The target is an Imm1 family immunity protein from Prauserella, possibly one domain of it.

Target sequence: MVALDAWYDHDGPTRVTTAAELDAVLDTVAAMSGPTLVAFNAADDPASAGLLNVGLDAERGVGVVHHAGRGRGYFSLGEASNVDTMLYYYMGSDTEFPPQSEIPVADVRRAAHEYFVNGALPASVIRWQRDERSTV

The binder is a nanobody, and both chains are numbered sequentially as shown. Starting sequence: QVQLVESGGGLVQAGGSLRLSCAASGFTNPILKMYWYRQAPGKEREWVAAITAGTGKTEYADSVKGRFTISRDNAKNTVYLQMNSLKPEDTAVYYCYVLSLRFYWGQGTQVTVSA

Predicted structure:
Amino acid sequence: MVALDAWYDHDGPTRVTTAAELDAVLDTVAAMSGPTLVAFNAADDPASAGLLNVGLDAERGVGVVHHAGRGRGYFSLGEASNVDTMLYYYMGSDTEFPPQSEIPVADVRRAAHEYFVNGALPASVIRWQRDERSTV
Amino acid sequence: QVQLVESGGGLVQAGGSLRLSCAASGFTNPILKMYWYRQAPGKEREWVAAITAGTGKTEYADSVKGRFTISRDNAKNTVYLQMNSLKPEDTAVYYCYVLSLRFYWGQGTQVTVSA
């Protein structure tokens, strides 16, 4: 397990050191109006684990995940039927997620917990598509 | 496109001072936190200082606490590292690192402290 900083408002970060604290952050973000992001990074070594950006839309029961690691980024990959770019709020601005990136909220939450345990790209619970905007 | 440009490095005698700057441009998402890292020859890159954009809270590695000051100019989107009482062991390439929804590294600026 790694200590995380969670960034979902301008008063942040919120420190996460337990699975219950992680769920509390996710529940807080899910309760916000409309599809909303939270950003996570490893608190003690922010350069080593990459960043995990988690989007939740509780009304629709879905969300998105973006991992921004060294050299490459990845978006969650869900159902092929969603062909639209999706917008998730982050601190007053809209952030685009590519087509097919939305997955069930349960899978989003599992991916966040895998990142909390390993500090690395969550590979066991969701499929990924490359972020074509990725640079080093 | 995002750019981070460090400047202010150079050669200085022990006990002297330098001020590093990192100018950030091209960000479309909020900057959350800005960091200075350094890498001495033959060593791993290590954290030096950080400033949280929203709160202005500053943090320092023990080895530089009391000698270095991180600050930010919101109007210019620039972070600074004021380095006082420099020692030969501060010799390193200093890197700006910026946290947003992605992470960004600058190209680095060399600081050399002679005895």

The structures here are computed, and every verdict on binding is inferred from them; nothing was measured.

Choose one label for L32F/K33Q/L99D: beneficial, detrimental or neutral? Detrimental, by a wide margin, in the prediction. In the starting design, the binder's L32 and K33 (CDR1) both lie against the target's W7, with L32 also touching Y90 and M91, while L99 (CDR3) rests on W7 and L51. With all three replaced, the model no longer settles on a trustworthy pose. One likely factor is D99, which would put a charge where a greasy side chain met greasy neighbors. The starting design stays the working design.

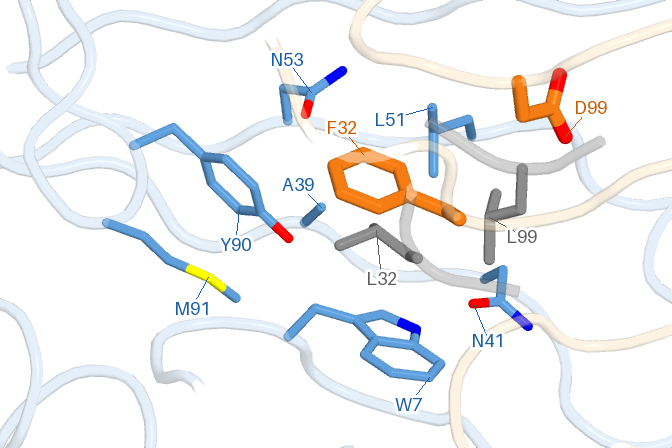
L32F and L99D, with old side chains in gray, new ones in orange, and target residues W7, L51, Y90 and M91 in blue. Here and below, any dashes link polar atoms that lie close in one sampled model; the text counts only contacts that most of the models share.

Compare the L99A/R102T/F103E variant with the working design: which is predicted to bind more tightly? The variant. All three positions are in CDR3. A99 keeps contact with L51 but gives up W7. R102 had a salt bridge with D131 but sat near the like-charged R133; T102 only grazes L51 and A68. F103 lay on L51, A68 and G69, whereas E103 keeps L51 and hydrogen-bonds to the backbone of R70. The binder's K33 also gains a salt bridge with D5. These new polar contacts may outweigh the lost packing, though the three replacements can't be separated. This variant becomes the working design.

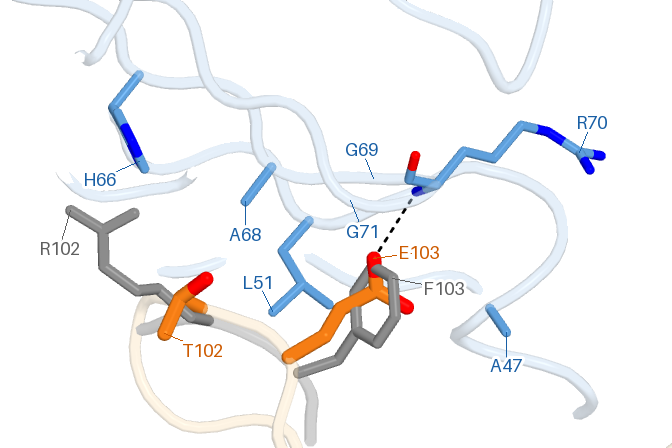
R102T and F103E beside target residues L51, A68, G69 and R70.

How would P30D/L32Q/G54S change the interaction with the target? It is expected to strengthen it. D30 (CDR1), like P30 before it, has no steady contact. Q32 (CDR1) stays on W7, trades its touch on M91 for a hydrogen bond to Y90, and S54 (CDR2) forms one to the backbone of G12, where G54 made no steady contact. The two added hydrogen bonds are a plausible reason, shared between them. The variant is now the working design.

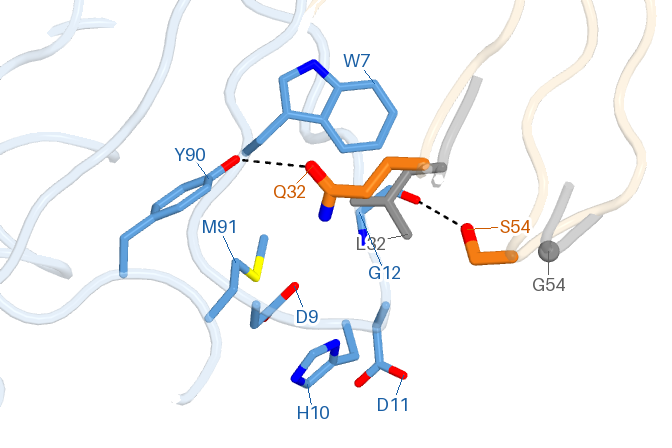
L32Q and G54S near target residues W7, G12, Y90 and M91.

Will E59D/E103G/Y104D let the binder engage the target more strongly? No, far less strongly, by prediction. E59 (CDR2) forms a salt bridge with the target's R15, though D44 is a like charge nearby. E103 touches L51 and bonds to the backbone of R70; its neighbor Y104 has no steady contact. The variant yields no pose worth reading. Glycine has no side chain to reach R70 with, which may be part of the loss. The working design is unchanged.

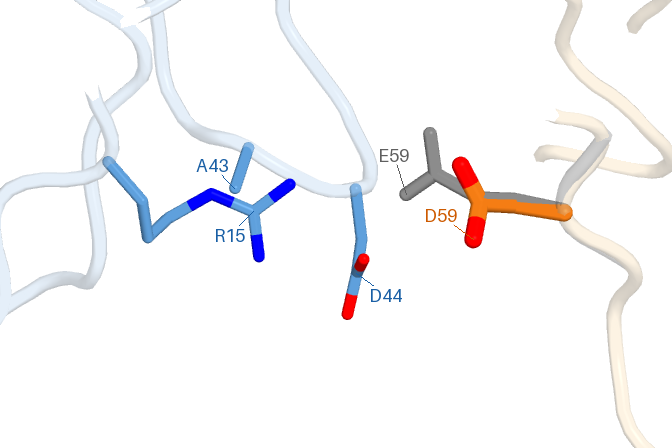
E59D laid onto the earlier design's pose, near target residues R15, A43 and D44.

Does S54R/K57I/L101F undermine what the working design already does well against the target? Yes, the prediction is plainly weaker. R54 leaves G12 for the backbones of H10 and D11. I57 removes a positive charge from near R15 in the same loop, CDR2. In CDR3, F101 keeps its backbone hydrogen bond to N53 and spreads over H66, F75, T95 and F97, but loses Y90. Meanwhile, Y35 loses its hydrogen bond to N41, and W47 its bond to the backbone of D44. The larger ring at 101 may disturb its surroundings, despite touching more. The working design carries on.

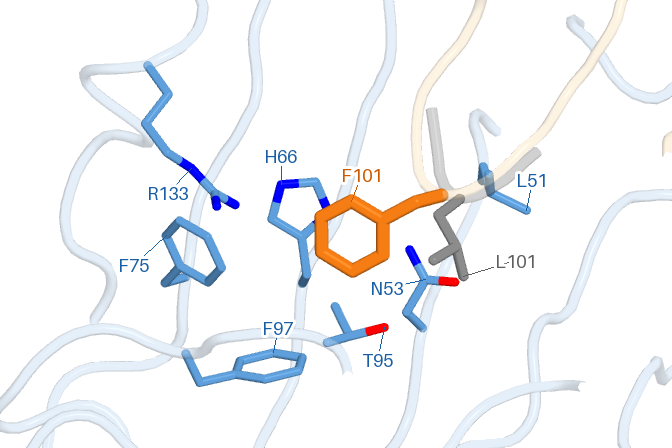
L101F among target residues N53, H66, F75, T95 and F97.

Beneficial, detrimental or neutral: which label fits Q32R/Y35W/T102N? Detrimental, the model suggests. R32 keeps W7 and the hydrogen bond to Y90, and adds M91. W35 (CDR1) still covers P46 and now N41, but without Y35's hydrogen bond to N41. N102 touches its surroundings as lightly as T102 did. Contacts mostly grow, so they don't explain the result; tryptophan is bulkier than tyrosine, and crowding is one possibility. The working design holds.

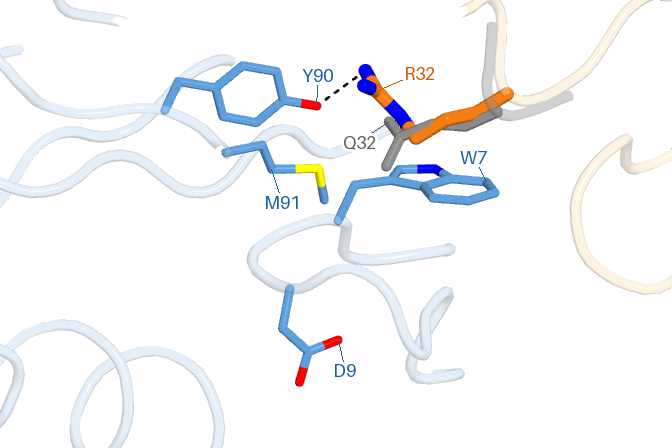
Q32R near target residues W7, Y90 and M91.

Set the Q32L/S54G/E103Q variant against the working design: which is predicted to bind more tightly? The working design does. L32 sits on W7 and M91 without the hydrogen bond to Y90, G54 loses the one to G12's backbone, and Q103 stays on L51 but drops the one to R70's backbone. Losing three polar contacts together is a reasonable explanation, with no way to rank them. The working design stays.

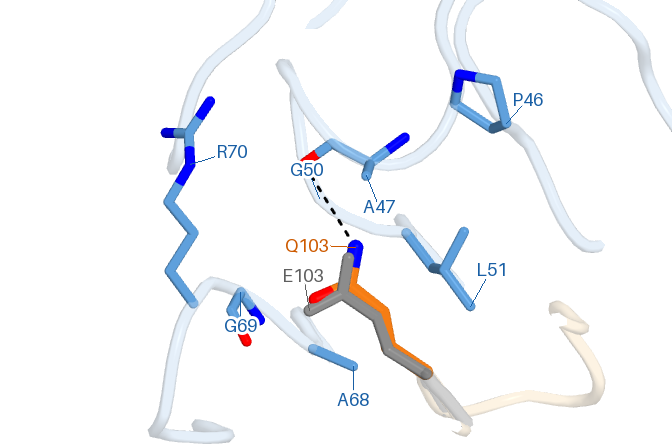
E103Q beside target residues L51, G69 and R70.

How would Y97W/A99L/E103V change the interaction? It would weaken it severely, according to the prediction. In CDR3, Y97 lies against P46, A99 against L51, and E103 reaches the backbone of R70. No dependable pose survives the change. Valine is nonpolar, so it can't replace E103's hydrogen bond, but the two bulkier side chains may matter as much. The working design remains in place.

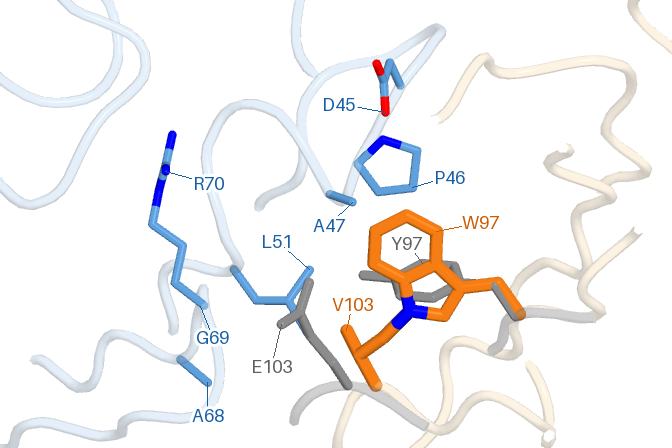
Y97W and E103V laid onto the earlier design's pose, near target residues P46, A47, L51 and R70.

Will N29Q/Q32L/T102D make the binder hold the target more strongly? No, about as strongly, as far as the model can tell. Q29 (CDR1) settles on Y90, where N29 only brushed M91 and S93. L32 keeps W7 but loses its hydrogen bond to Y90, D102 sits near the like-charged D131, and E59 loses its salt bridge with R15. E103 picks up A68. Small gains and losses may simply cancel. With no clear advantage, this variant isn't carried forward.

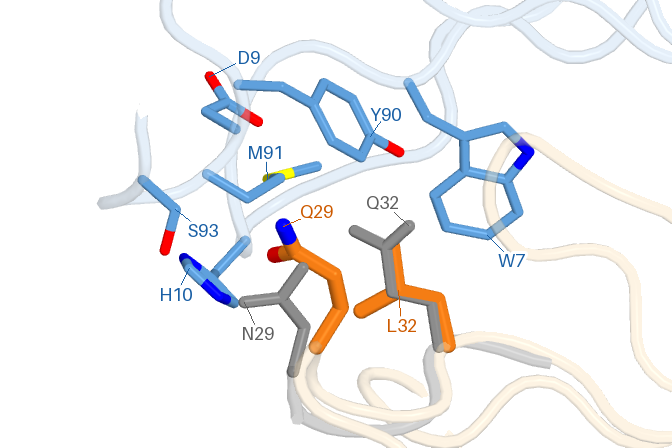
N29Q and Q32L around target residues W7, Y90, M91 and S93.

Does Q32I/E59Y/L101S undermine what the working design does well? Yes, badly, in the prediction. Q32 contributes W7 and Y90, E59 the salt bridge with R15, and L101 packing on N53 and Y90 plus a backbone hydrogen bond to N53. The variant has no reliable pose. Serine is small and polar, so it would give up most of leucine's greasy surface; tyrosine at 59 also lacks the charge to pair with R15. The working design is kept.

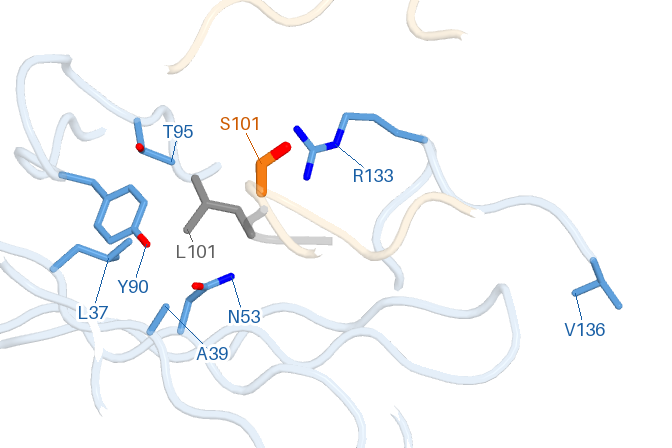
L101S near target residues L37, N53, Y90 and T95.

Which label suits Q32N/E103D/Y104F: beneficial, detrimental or neutral? Detrimental, and strongly so, by prediction. Q32 and E103 both make hydrogen bonds, to Y90 and to R70's backbone, while Y104 touches nothing steadily. The modelled complex falls apart into uncertainty. Asparagine and aspartate keep the polar character but are shorter, so they may not reach. The working design doesn't change.

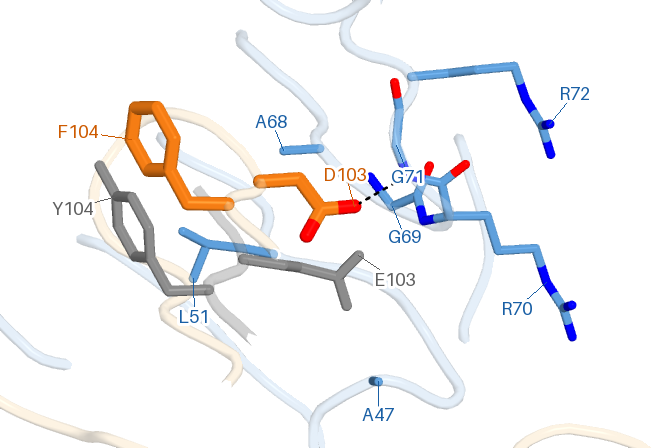
E103D and Y104F near target residues L51, G69, R70 and G71.

Between the Y35F/E59M/T102Y variant and the working design, which is predicted to bind more tightly? The working design, by a large margin. Y102 gains a great deal, packing against H66, D131, R133 and S134 with hydrogen bonds to D131 and R133. Elsewhere, F35 keeps P46 but loses N41, and M59 only grazes R15. Uncharged methionine can't form E59's salt bridge, which may contribute, but the contacts don't account for so large a drop. The working design stands.

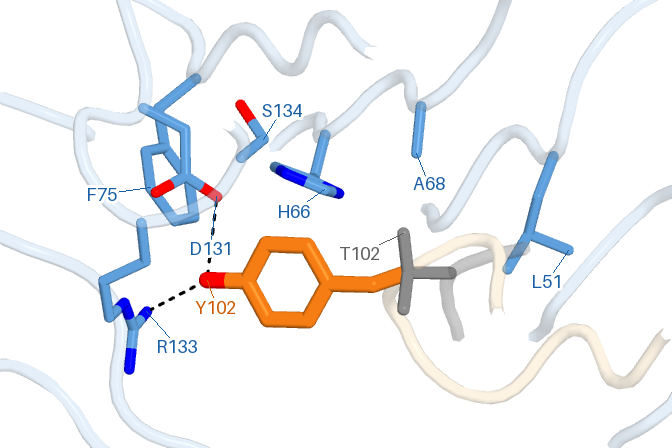
T102Y among target residues H66, D131, R133 and S134.

How would M34V/Y35V/T52V alter the interaction with the target? It is predicted to strengthen it. V34 (CDR1), like M34, has no steady contact. V35 keeps P46 but not the hydrogen bond to N41, and V52 (CDR2) rests on P13, where T52 only brushed the area. The binder's K33 now hydrogen-bonds to N41 and to the backbone of A42, and is no longer close to the like-charged R15. Valine is smaller than tyrosine, which may leave K33 more room, though the replacements came together. This variant becomes the working design.

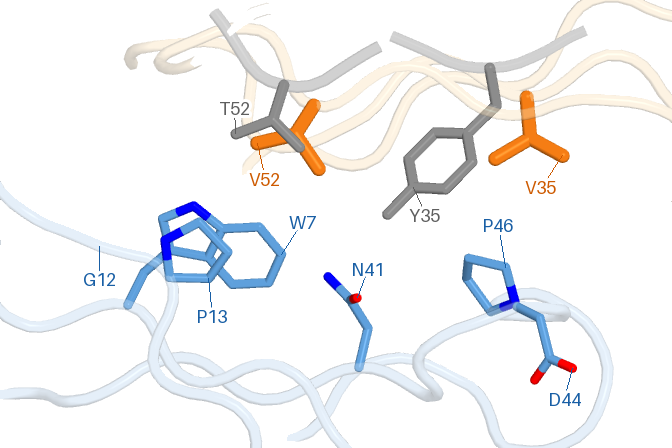
Y35V and T52V near target residues W7, P13, N41 and P46.

Will L101S/E103D/Y104H let the binder engage the target more strongly? No, far less strongly, the model indicates. L101 now packs on L37 and Y90 and keeps its backbone hydrogen bond to N53; E103 lies on G69 and bonds to the backbones of R70 and G71. Y104 still has no steady contact. The variant loses any convincing pose. Trading leucine for small, polar serine and glutamate for a shorter acid could weaken both anchors. The working design goes on.

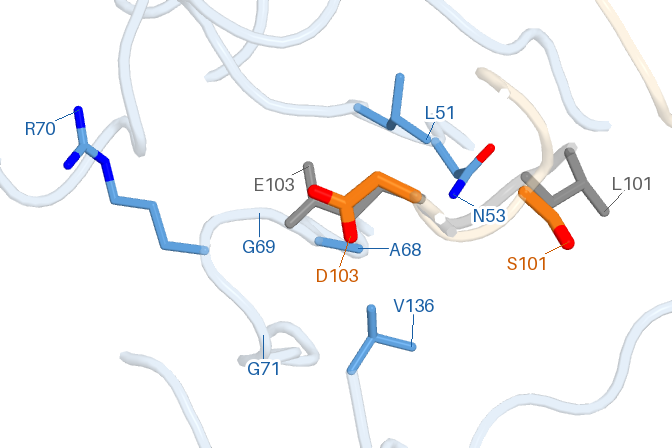
L101S and E103D near target residues N53, G69, R70 and G71.

Does Q32L/V35Y/T102N undermine the working design's strengths? Yes, and heavily, in the prediction. Y35 regains its hydrogen bond to N41, but K33 loses its own to N41 and to A42's backbone, and again sits near R15. L32 swaps the bond to Y90 for a touch on M91, S54 lets go of G12, and N102 still makes only light contact. The bulkier tyrosine may displace K33. The working design is retained.

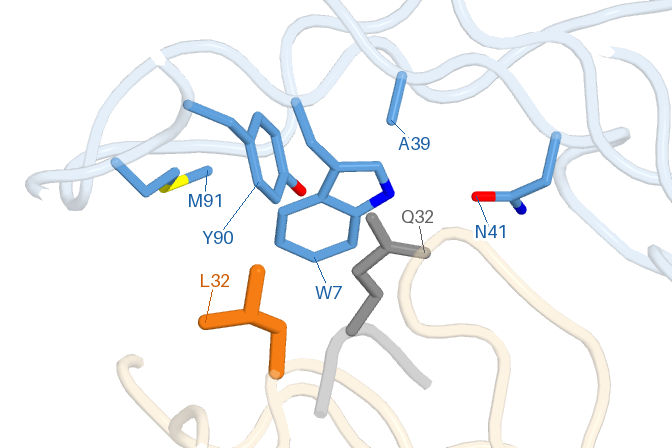
Q32L near target residues W7, Y90 and M91.

Is V52T/S54T/L101F beneficial, detrimental or neutral? Detrimental, as predicted. T52 moves from P13 to W7, and T54 keeps the hydrogen bond to G12's backbone. F101 keeps its backbone bond to N53 but trades L37 and Y90 for H66, T95 and F97. K33 again loses N41 and A42. As new contacts appear too, the lost hydrogen bonds are only a likely part of the reason. The working design is not replaced.

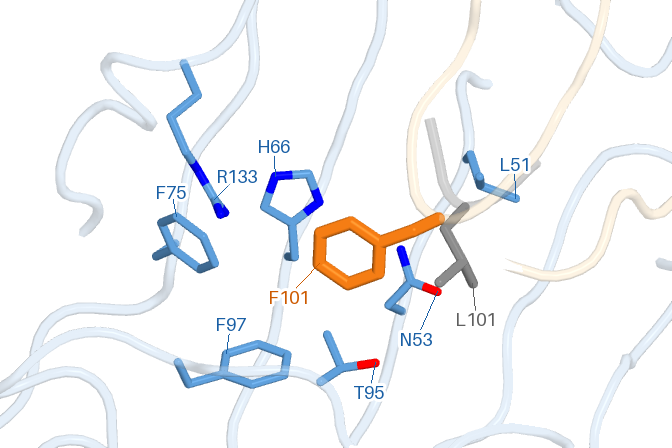
L101F among target residues N53, H66, T95 and F97.

The best design overall is therefore the M34V/Y35V/T52V variant, built on the two earlier improvements and predicted to bind far better than the start. Its sequence: QVQLVESGGGLVQAGGSLRLSCAASGFTNDIQKVVWYRQAPGKEREWVAAIVASTGKTEYADSVKGRFTISRDNAKNTVYLQMNSLKPEDTAVYYCYVASLTEYWGQGTQVTVSA

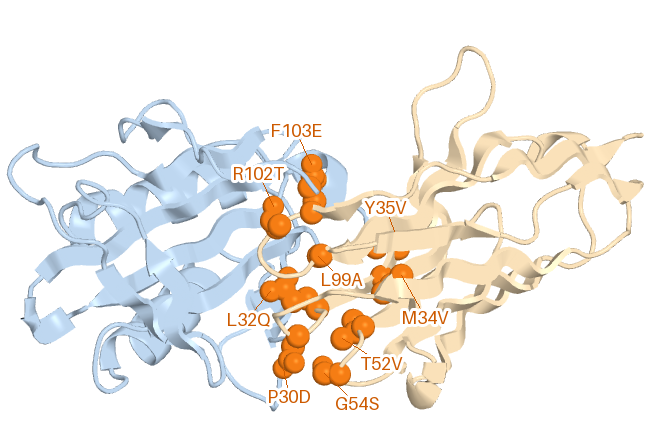
The whole final complex, with the target in pale blue, the binder in pale orange, and side chains that differ from the start as orange spheres.

What does this target want from a binder? The predictions favor a mix of snug greasy contacts and well-placed polar ones. K33 is central: a long, positive side chain that pairs with D5 and reaches N41 and A42, apparently helped by small valines at 35 and 52. At 103, they favor glutamate; glycine, valine, glutamine and aspartate all came with losses, though always alongside other changes. Position 101 suits leucine, as phenylalanine and serine each fared worse twice. Position 99 seems to want a small, nonpolar alanine against L51, and 54 a serine for G12's backbone. Y97, Y37 and W105 cover the P46–A47 patch.

Position 32 is more forgiving: glutamine serves well, yet leucine appeared in one variant that held level. Avoid giving up E59 lightly, since every replacement there came with a large loss, even though its salt bridge once vanished without harm. Above all, don't count contacts alone: bulky side chains at 101 and 102 touched more of the target and were still predicted to bind less well.